The starting design was a 122-residue nanobody modelled against the protein component of ribonuclease P from Gammaproteobacteria, which it contacted through all three CDRs and part of its framework.

Target sequence: MARFTRRARLSKPGDFDTAFERGRRIQERHLTAIVVANALGHPRLGLAIARKSVALATQRNRIKRVIRESFRMHQHELGALDIVILARPGCAHAGAAGLNRSLERLWSRIAALSASSSSA

Starting nanobody: EVQLVESGGGLVQPGGSLRLSCAASGFTITDYFMSWVRQAPGKGLEWIGEIDPEGDPEYNPSLKSLVTISRDNSKNTLYLQMNSLRAEDTATYYCTADLALEAPVGVEVYYWGQGTTVTVSS

Computed backbone of the complex, before any changes:
């Protein structure tokens, strides 16, 4: 059973700063991922769902739950990466199916980065 | 320097049409996701739609029949066509750009214009 535990959460402000300073960005419909290598041997997830992008707290919470669920189900593929997900305006209008399609494309591209790094 | 400059706002009567422009500089609009959002007085931001780098738009379902997003790549300009305007369409309209497509981090990547105001009133 896949779990989203505390150790898989990116919570310290310094970890977000590191991702924003050094990370690579991957865009898909409604969502952007920022990805940076970590030394932890497992992926971590951070969420930056801004009020300016998604005004209603209930919608921000729904979007966060969809992202966490998708991460939980795919985390074994992602490698030792810190991953920050940002929402663009309009993300609230993407239903769960649309968000999941974007997330699956994001995870696939992130996994390809991890594989590319190990082959280099 | 990245800039987004909206124009074309003003006073329009109910039932009218209006085309807003967003002139972009400092980047090529076909490389990034761009969007239109609006804010009515005293209200939160409402997403209108976005256009992907390939030129394919997606719209807020509640506005889909009333708006069209297009661009003129030779002028590096994004457009919002609005039809059948009503008083509730009175708002400040913003264009936005997400410049994060595979760019190095550490550069400001999410930009908003200053907005252009549309007033629908008889």
């Amino acid at each position: 059973m896949a779990r989203f535990t505390r150790r898989a959460r990116l919570s310290k402000p310094g970890d977000f700063d590191t991702a924003f300073e050094r990370g690579r960005r991957i865009q898909e419909r409604h969502l952007t991922a920022i990805v940076v290598a970590n030394a932890l041997g497992h992926p971590r997830l951070g969420l930056a769902i801004a009020r300016k992008s998604v005004a209603l707290a209930t919608q921000r919470n729904r979007i966060k739950r969809v992202i966490r669920e998708s991460f939980r189900m795919h985390q074994h593929e992602l490698g030792a990466l810190d991953i920050v997900i940002l929402a663009r305006p309009g993300c609230a209008h993407a239903g769960a199916a649309g968000l999941n399609r974007s997330l699956e494309r994001l995870w696939s591209r992130i996994a390809a980065l991890s594989a590319s790094s190990s082959s280099a | 320097e990245v800039q987004l400059v909206e124009s074309g706002g003003g006073l329009v009567q109910p039932g009218g049409s209006l085309r807003l422009s967003c002139a972009a500089s400092g980047f090529t609009i076909t490389d990034y996701f761009m969007s239109w959002v609006r804010q009515a007085p005293g209200k939160g931001l409402e997403w209108i739609g976005e256009i992907d780098p390939e030129g394919d738009p997606e719209y807020n379902p509640s506005l889909k029949s009333l708006v069209t997003i297009s661009r003129d790549n030779s002028k590096n300009t994004l457009y919002l066509q609005m039809n059948s305007l009503r008083a509730e369409d009175t708002a400040t309209y913003y264009c936005t750009a997400d410049l994060a497509l595979e760019a190095p981090v550490g550069v400001e990547v999410y930009y908003w214009g200053q907005g252009t105001t549309v007033t629908v009133s008889s």

All structures described here, and all gains, losses and ties in binding, were computed rather than measured. Numbering is sequential along each chain and follows no antibody scheme.

In the nanobody's CDR2, Glu50, Asp52 and Glu58 formed salt bridges with target Arg29, and the Asp56 backbone hydrogen-bonded to it. Glu58 also hydrogen-bonded to target His30, while Glu50 and CDR3 Asp98 paired with target Arg88. Phe33 of CDR1 lay against target Gln27, Glu28, Arg29 and Arg88, and framework Trp47 against target His30, Pro89, Gly90 and His93. Each design below made two substitutions in the parent, the best nanobody up to that point.

Against the parent, the design with Phe33 to Pro and Asp56 to Ser lost heavily on predicted affinity. It could not be placed reliably on the target. Proline removed a broadly packed aromatic ring and serine removed a charge near target Arg29, and either could have been responsible.

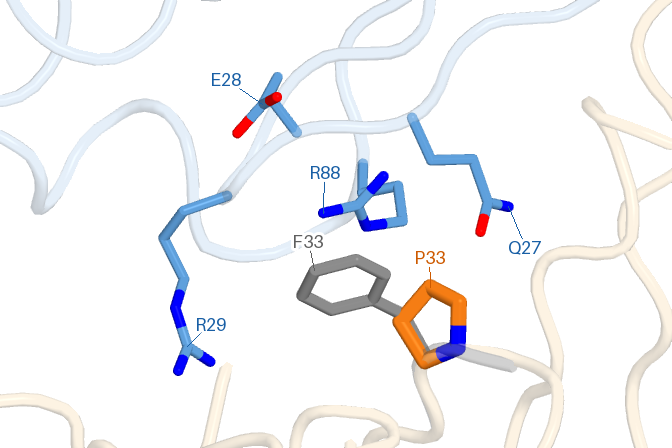
Phe33 to Pro, overlaid on the parent's pose beside target Gln27, Glu28, Arg29 and Arg88, with the old side chain gray, the new one orange and target residues blue. Only one of the repeated predictions is pictured each time, with dashes for its possible hydrogen bonds; the text counts only contacts that most of the models share.

Changing Asp98 to His and Val105 to Gln in CDR3 left computed affinity about the same, and the parent was retained. His98 still packed against target Arg88 but gave up the salt bridge and a hydrogen bond to target Thr32. New hydrogen bonds, from its backbone to target Gln27 and from Glu50 to the target His30 backbone, may have compensated. Gln105 lost valine's packing against target Glu21.

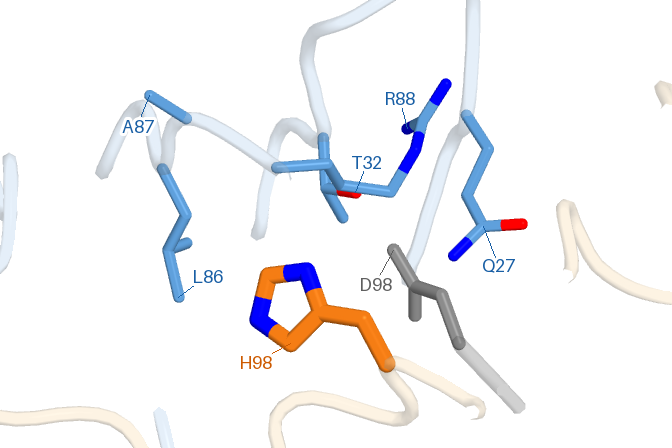
Asp98 to His, with target Gln27, Thr32 and Arg88.

In the model, Glu102 to Pro and Gly106 to Arg appeared to leave the nanobody better at binding. Gly106 had only grazed target Phe20, whereas arginine packed against that ring and formed a salt bridge with target Asp17, plausibly through its reach and charge. Pro102 brushed the target where glutamate had made no lasting contact, and the neighbouring Leu101 backbone gained a hydrogen bond to target Arg25. This design became the parent.

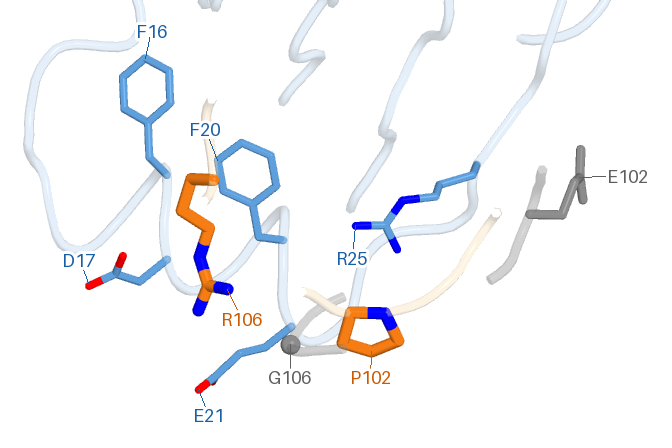
Gly106 to Arg and Glu102 to Pro near target Asp17, Phe20, Glu21 and Arg25, with the earlier nanobody overlaid on the new pose.

With Asp31 to His and Asp52 to Tyr, predicted binding came out far weaker than for the parent. No dependable pose emerged. Asp31 in CDR1 had been peripheral, so losing the salt bridge between Asp52 and target Arg29 seemed the likelier cause.

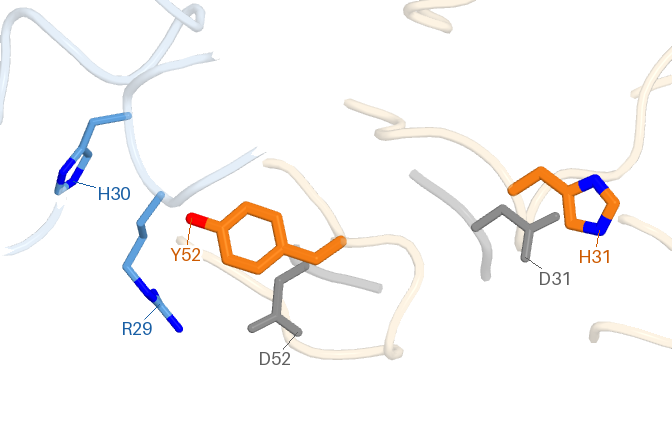
Asp52 to Tyr and Asp31 to His, with target Arg29 and His30.

For Phe33 to Ile with Asp52 to Tyr, modelled binding moved sharply downward. The placement was again uncertain. Both Tyr52 designs had removed a carboxylate from target Arg29, although here the loss of the Phe33 ring could also have contributed.

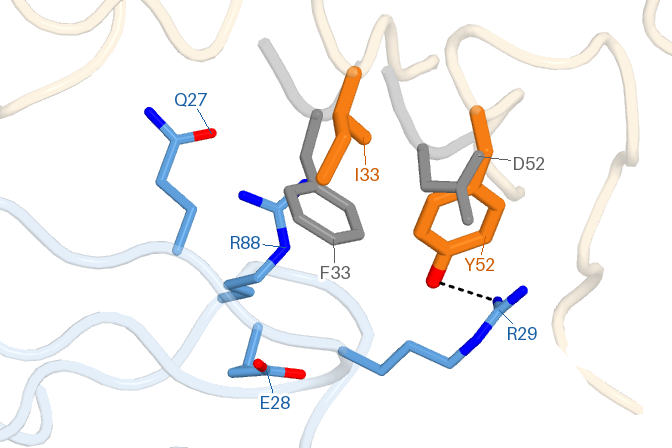
Phe33 to Ile and Asp52 to Tyr, with target Gln27, Glu28, Arg29 and Arg88.

Following Pro57 to Leu and Glu58 to Thr in CDR2, the nanobody was predicted to bind more weakly. Position 57 remained marginal to the interface. The short, neutral Thr58 hydrogen-bonded to target Arg29 but lacked glutamate's packing and salt bridge there, as well as its hydrogen bond to target His30.

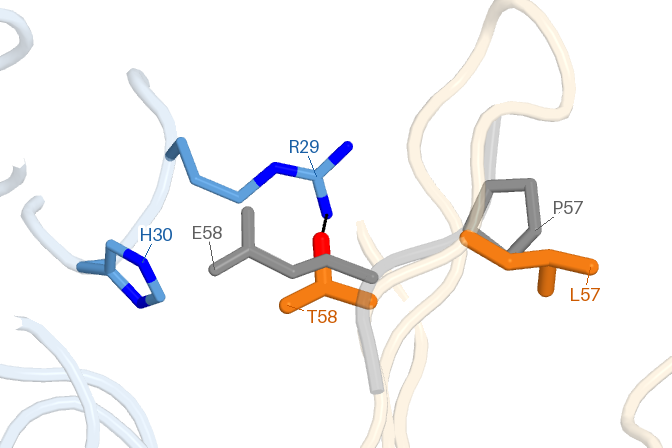
Glu58 to Thr and Pro57 to Leu, with target Arg29 and His30.

The design with Pro57 to Thr and Leu101 to Glu beat the parent on predicted affinity. Neither new residue made much contact, so the gain may have come from an accompanying shift in pose. Pro102 now packed against target Ile26, Glu58 packed against target His30, and the Ala100 backbone hydrogen-bonded to target Arg109. In exchange, position 101 lost its hydrogen bond to target Arg25, and Trp47 and Glu50 gave up some contacts, including those with target His30. This design became the parent, carrying Pro102 and Arg106 with it.

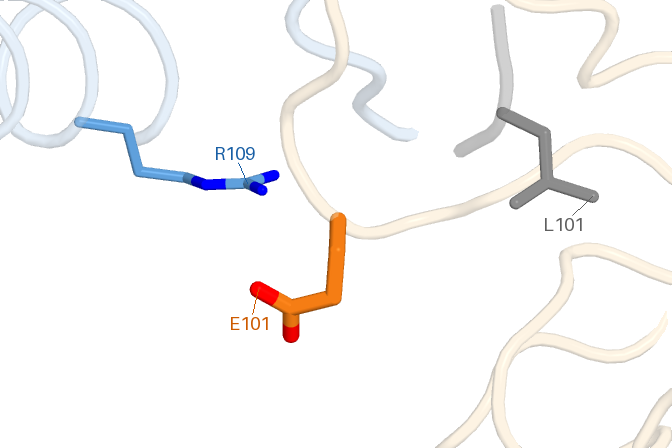
Leu101 to Glu near target Arg109, with the earlier nanobody overlaid on the new pose.

Changing Glu50 to Asp and Pro102 to Leu severely compromised computed affinity. The model found no convincing pose. A shorter acid may have failed to span target Arg29 and Arg88, and leucine may have loosened the loop where proline had met target Ile26.

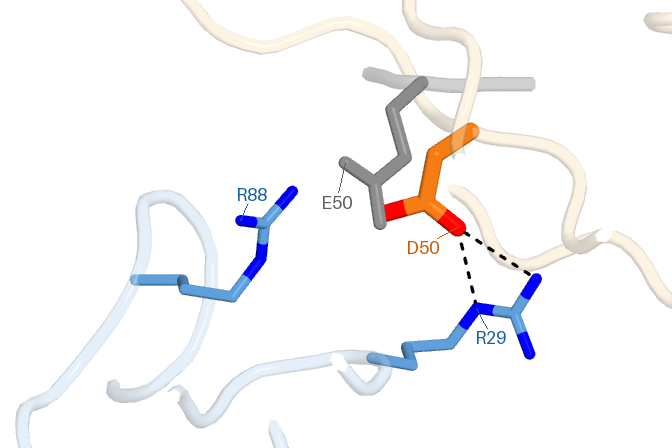
Glu50 to Asp, with target Arg29 and Arg88.

In the model, Phe33 to Tyr and Glu58 to Ser appeared to leave the nanobody much worse at binding. Tyr33 preserved the ring's contacts and added packing against target Arg29 and a hydrogen bond to its backbone. Ser58 lost the salt bridge to that arginine and its hold on target His30, making it the more probable cause.

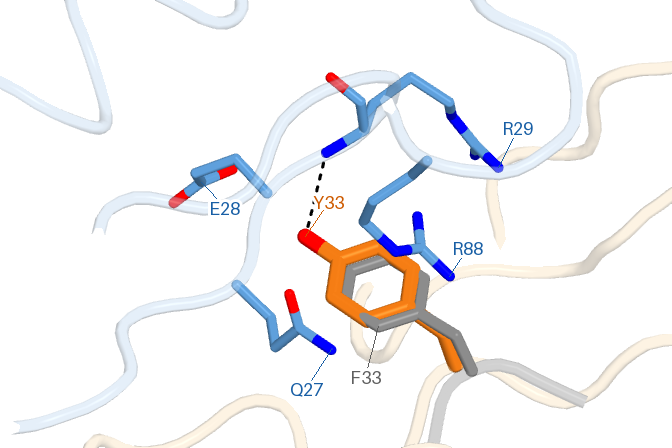
Phe33 to Tyr, with target Gln27, Glu28, Arg29 and Arg88.

With Glu101 to Gln and Pro104 to Thr, predicted binding came out far weaker than for the parent. Both original residues had touched the target only lightly, but the pose shifted and three nearby CDR3 contacts disappeared: Ala100 with target Arg109, Pro102 with target Ile26, and a main-chain hydrogen bond between Ala103 and target Arg25. One or both may therefore have supported the loop's position.

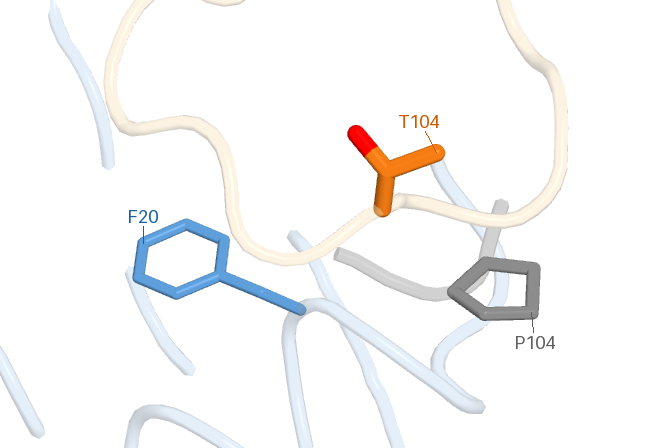
Pro104 to Thr near target Phe20, with the parent overlaid on the new pose.

For Asp98 to Asn with Arg106 to Lys, computed binding fell steeply. No reliable complex was obtained. In the parent, Asp98 hydrogen-bonded to target Gln27 and paired with target Arg88, while Arg106 by now only skimmed target Glu21. Losing the acid may have mattered in this pose, although the earlier His98 design had tolerated it.

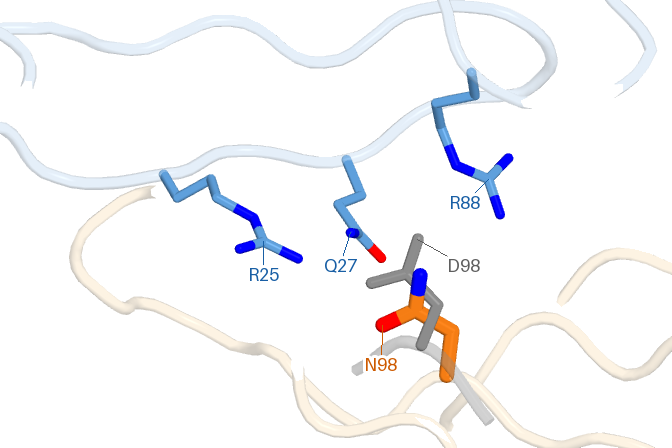
Asp98 to Asn, with target Arg25, Gln27 and Arg88.

Following Glu58 to Ser and Pro102 to Asp, the nanobody was expected to bind much more weakly. Ser58 again lost the salt bridge to target Arg29 and the contacts with target His30. Asp102 traded packing on target Ile26 for a main-chain hydrogen bond with target Arg25, which Ala103 lost. A new salt bridge from Glu101 to target Arg109 apparently did not make up the difference.

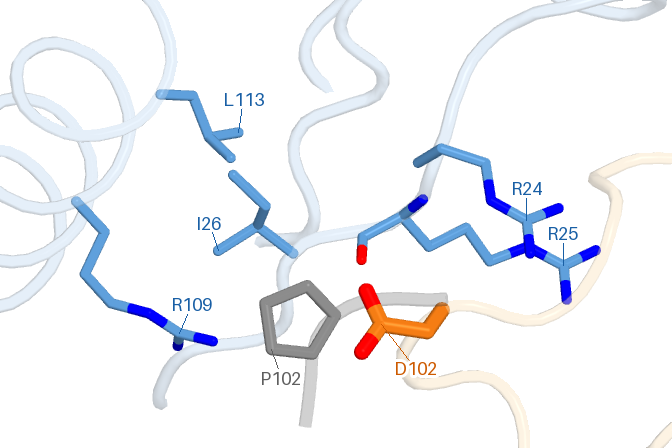
Pro102 to Asp, with target Arg24, Arg25, Ile26 and Arg109.

Against the parent, the design with Leu99 to Asp and Val105 to Tyr lost by a wide margin on predicted affinity. Its pose was unresolved. Leu99 had made little contact, but Val105 had nestled against target Glu21, Gly23, Arg24 and Ile34, with a main-chain hydrogen bond to the glycine. Tyrosine may have been too large for that site.

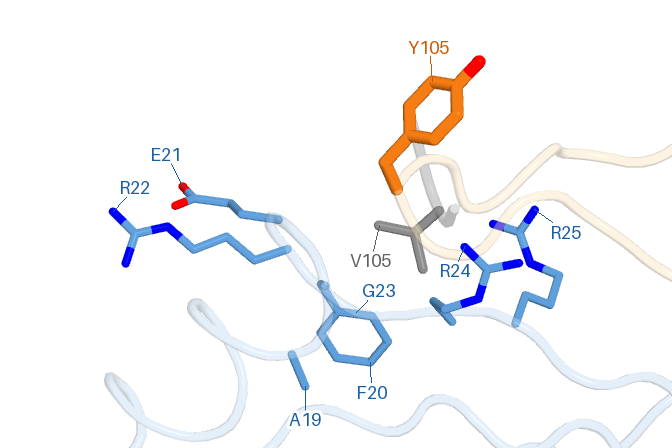
Val105 to Tyr, overlaid on the parent's pose beside target Ala19 through Arg25.

Changing Pro104 to Leu and Arg106 to Lys greatly reduced modelled affinity. Light contacts at both positions vanished and the pose shifted, costing the packing of Asp52, Glu58 and Pro61 against target Arg29, His30 and His93, respectively. The substituted residues' own contacts did not explain so large an effect.

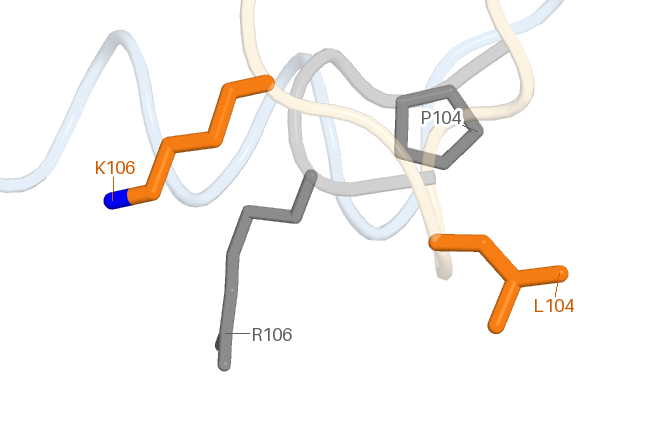
Pro104 to Leu and Arg106 to Lys, with the parent overlaid on the new pose and no target residue near enough to draw.

In the model, Asp98 to Tyr and Val105 to Ser appeared to make a far poorer binder. Tyr98 packed against target Arg88 without a salt bridge, and the small, polar Ser105 lost valine's contacts and merely grazed target Phe20. The pose shifted, bringing Arg106 onto target Pro13 and Phe16 but breaking the CDR3 contacts made by Ala100, Pro102 and Ala103.

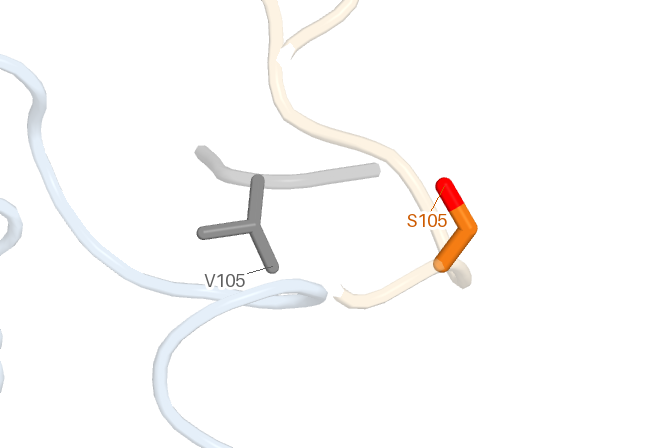
Val105 to Ser, with the parent overlaid on the new pose and no target residue near enough to draw.

With Glu58 to Thr and Val105 to Trp, computed binding came out much weaker than for the parent. Thr58 still touched target Arg29 but lost the salt bridge and the contacts with target His30. Trp105 lay against target Phe16 and Phe20 in a shifted pose that lacked the same three CDR3 contacts, suggesting that larger and smaller residues alike fitted valine's site poorly.

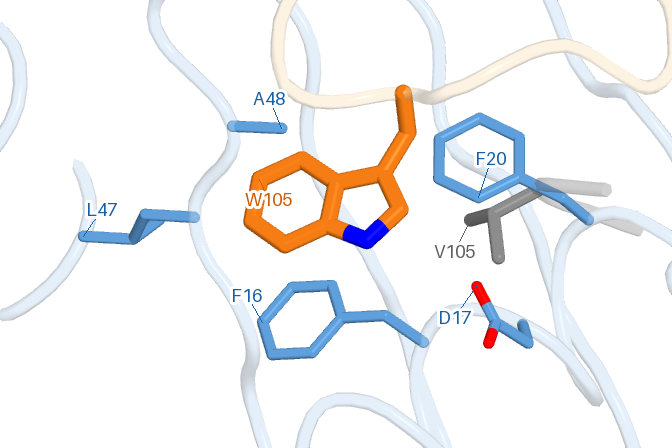
Val105 to Trp near target Phe16, Asp17 and Phe20, with the parent overlaid on the new pose.

For Glu50 to Asp with Glu101 to Tyr, predicted binding dropped sharply. Tyr101 stayed as peripheral as glutamate. Asp50 kept the salt bridge to target Arg29 but lost the one to target Arg88, against which Phe33 also stopped packing. Aspartate, one methylene shorter, seemed unable to serve both arginines.

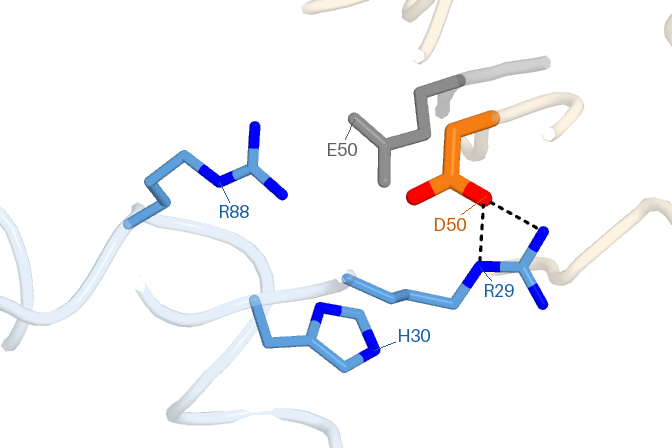
Glu50 to Asp, with target Arg29, His30 and Arg88.

Following Glu58 to Asp and Ala103 to Val, the nanobody was predicted to bind about as strongly as before, and the parent was retained. Val103 preserved the main-chain hydrogen bond with target Arg25. Asp58 lost the salt bridge to target Arg29 but, unlike serine or threonine, still hydrogen-bonded to target His30. That bond, or the negative charge itself, may have mattered more than the direct salt bridge.

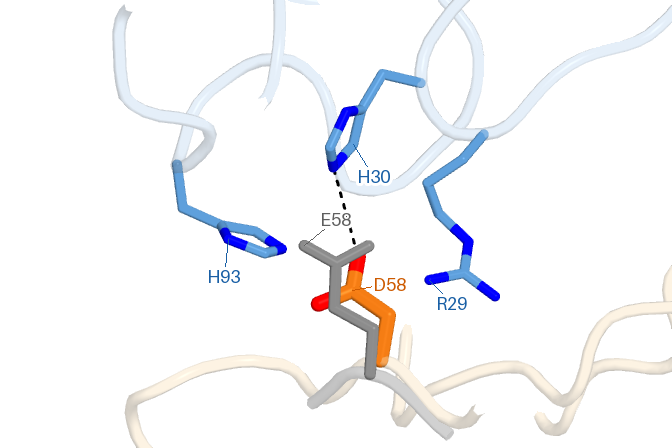
Glu58 to Asp, with target Arg29, His30 and His93.

The best design overall carried Pro57 to Thr, Leu101 to Glu, Glu102 to Pro and Gly106 to Arg. It was predicted to bind far better than the starting nanobody, with moderate confidence in the modelled interface.

Final nanobody: EVQLVESGGGLVQPGGSLRLSCAASGFTITDYFMSWVRQAPGKGLEWIGEIDPEGDTEYNPSLKSLVTISRDNSKNTLYLQMNSLRAEDTATYYCTADLAEPAPVRVEVYYWGQGTTVTVSS

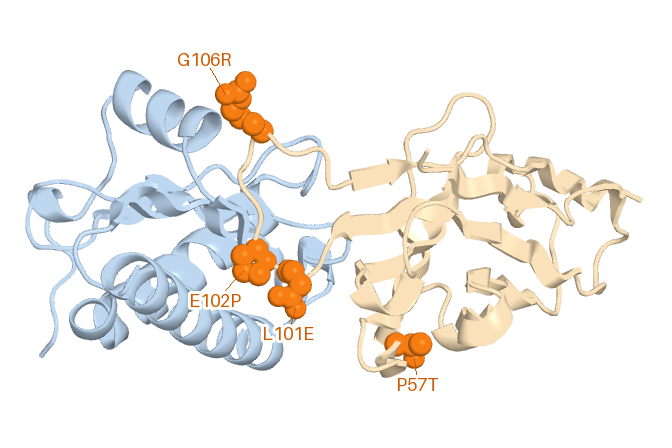
The final complex, with the target pale blue, the nanobody pale orange and side chains that differ from the start as orange spheres.

Because substitutions came in pairs, the preferences at single positions remained inferences. The predictions favoured an acidic binder surface around target Arg29 and Arg88: a glutamate at 50 long enough to reach both, aspartate at 52, an acid at 58 able to hydrogen-bond to target His30 and, less certainly, aspartate at 98. Aromatic rings at binder positions 33 and 47 supplied the adjacent packing.

In CDR3, they favoured a loop whose backbone could hydrogen-bond to target Gly23, Arg25 and Arg109, with proline at 102 and a compact hydrophobic residue at 105. Designs that replaced Glu101, Pro104 or Arg106 fared poorly despite those residues' light contacts. The predictions also argued against shortening the acid at 50, placing tyrosine at 52 or serine or threonine at 58, removing the ring at 33, and putting serine or a bulky aromatic residue at 105.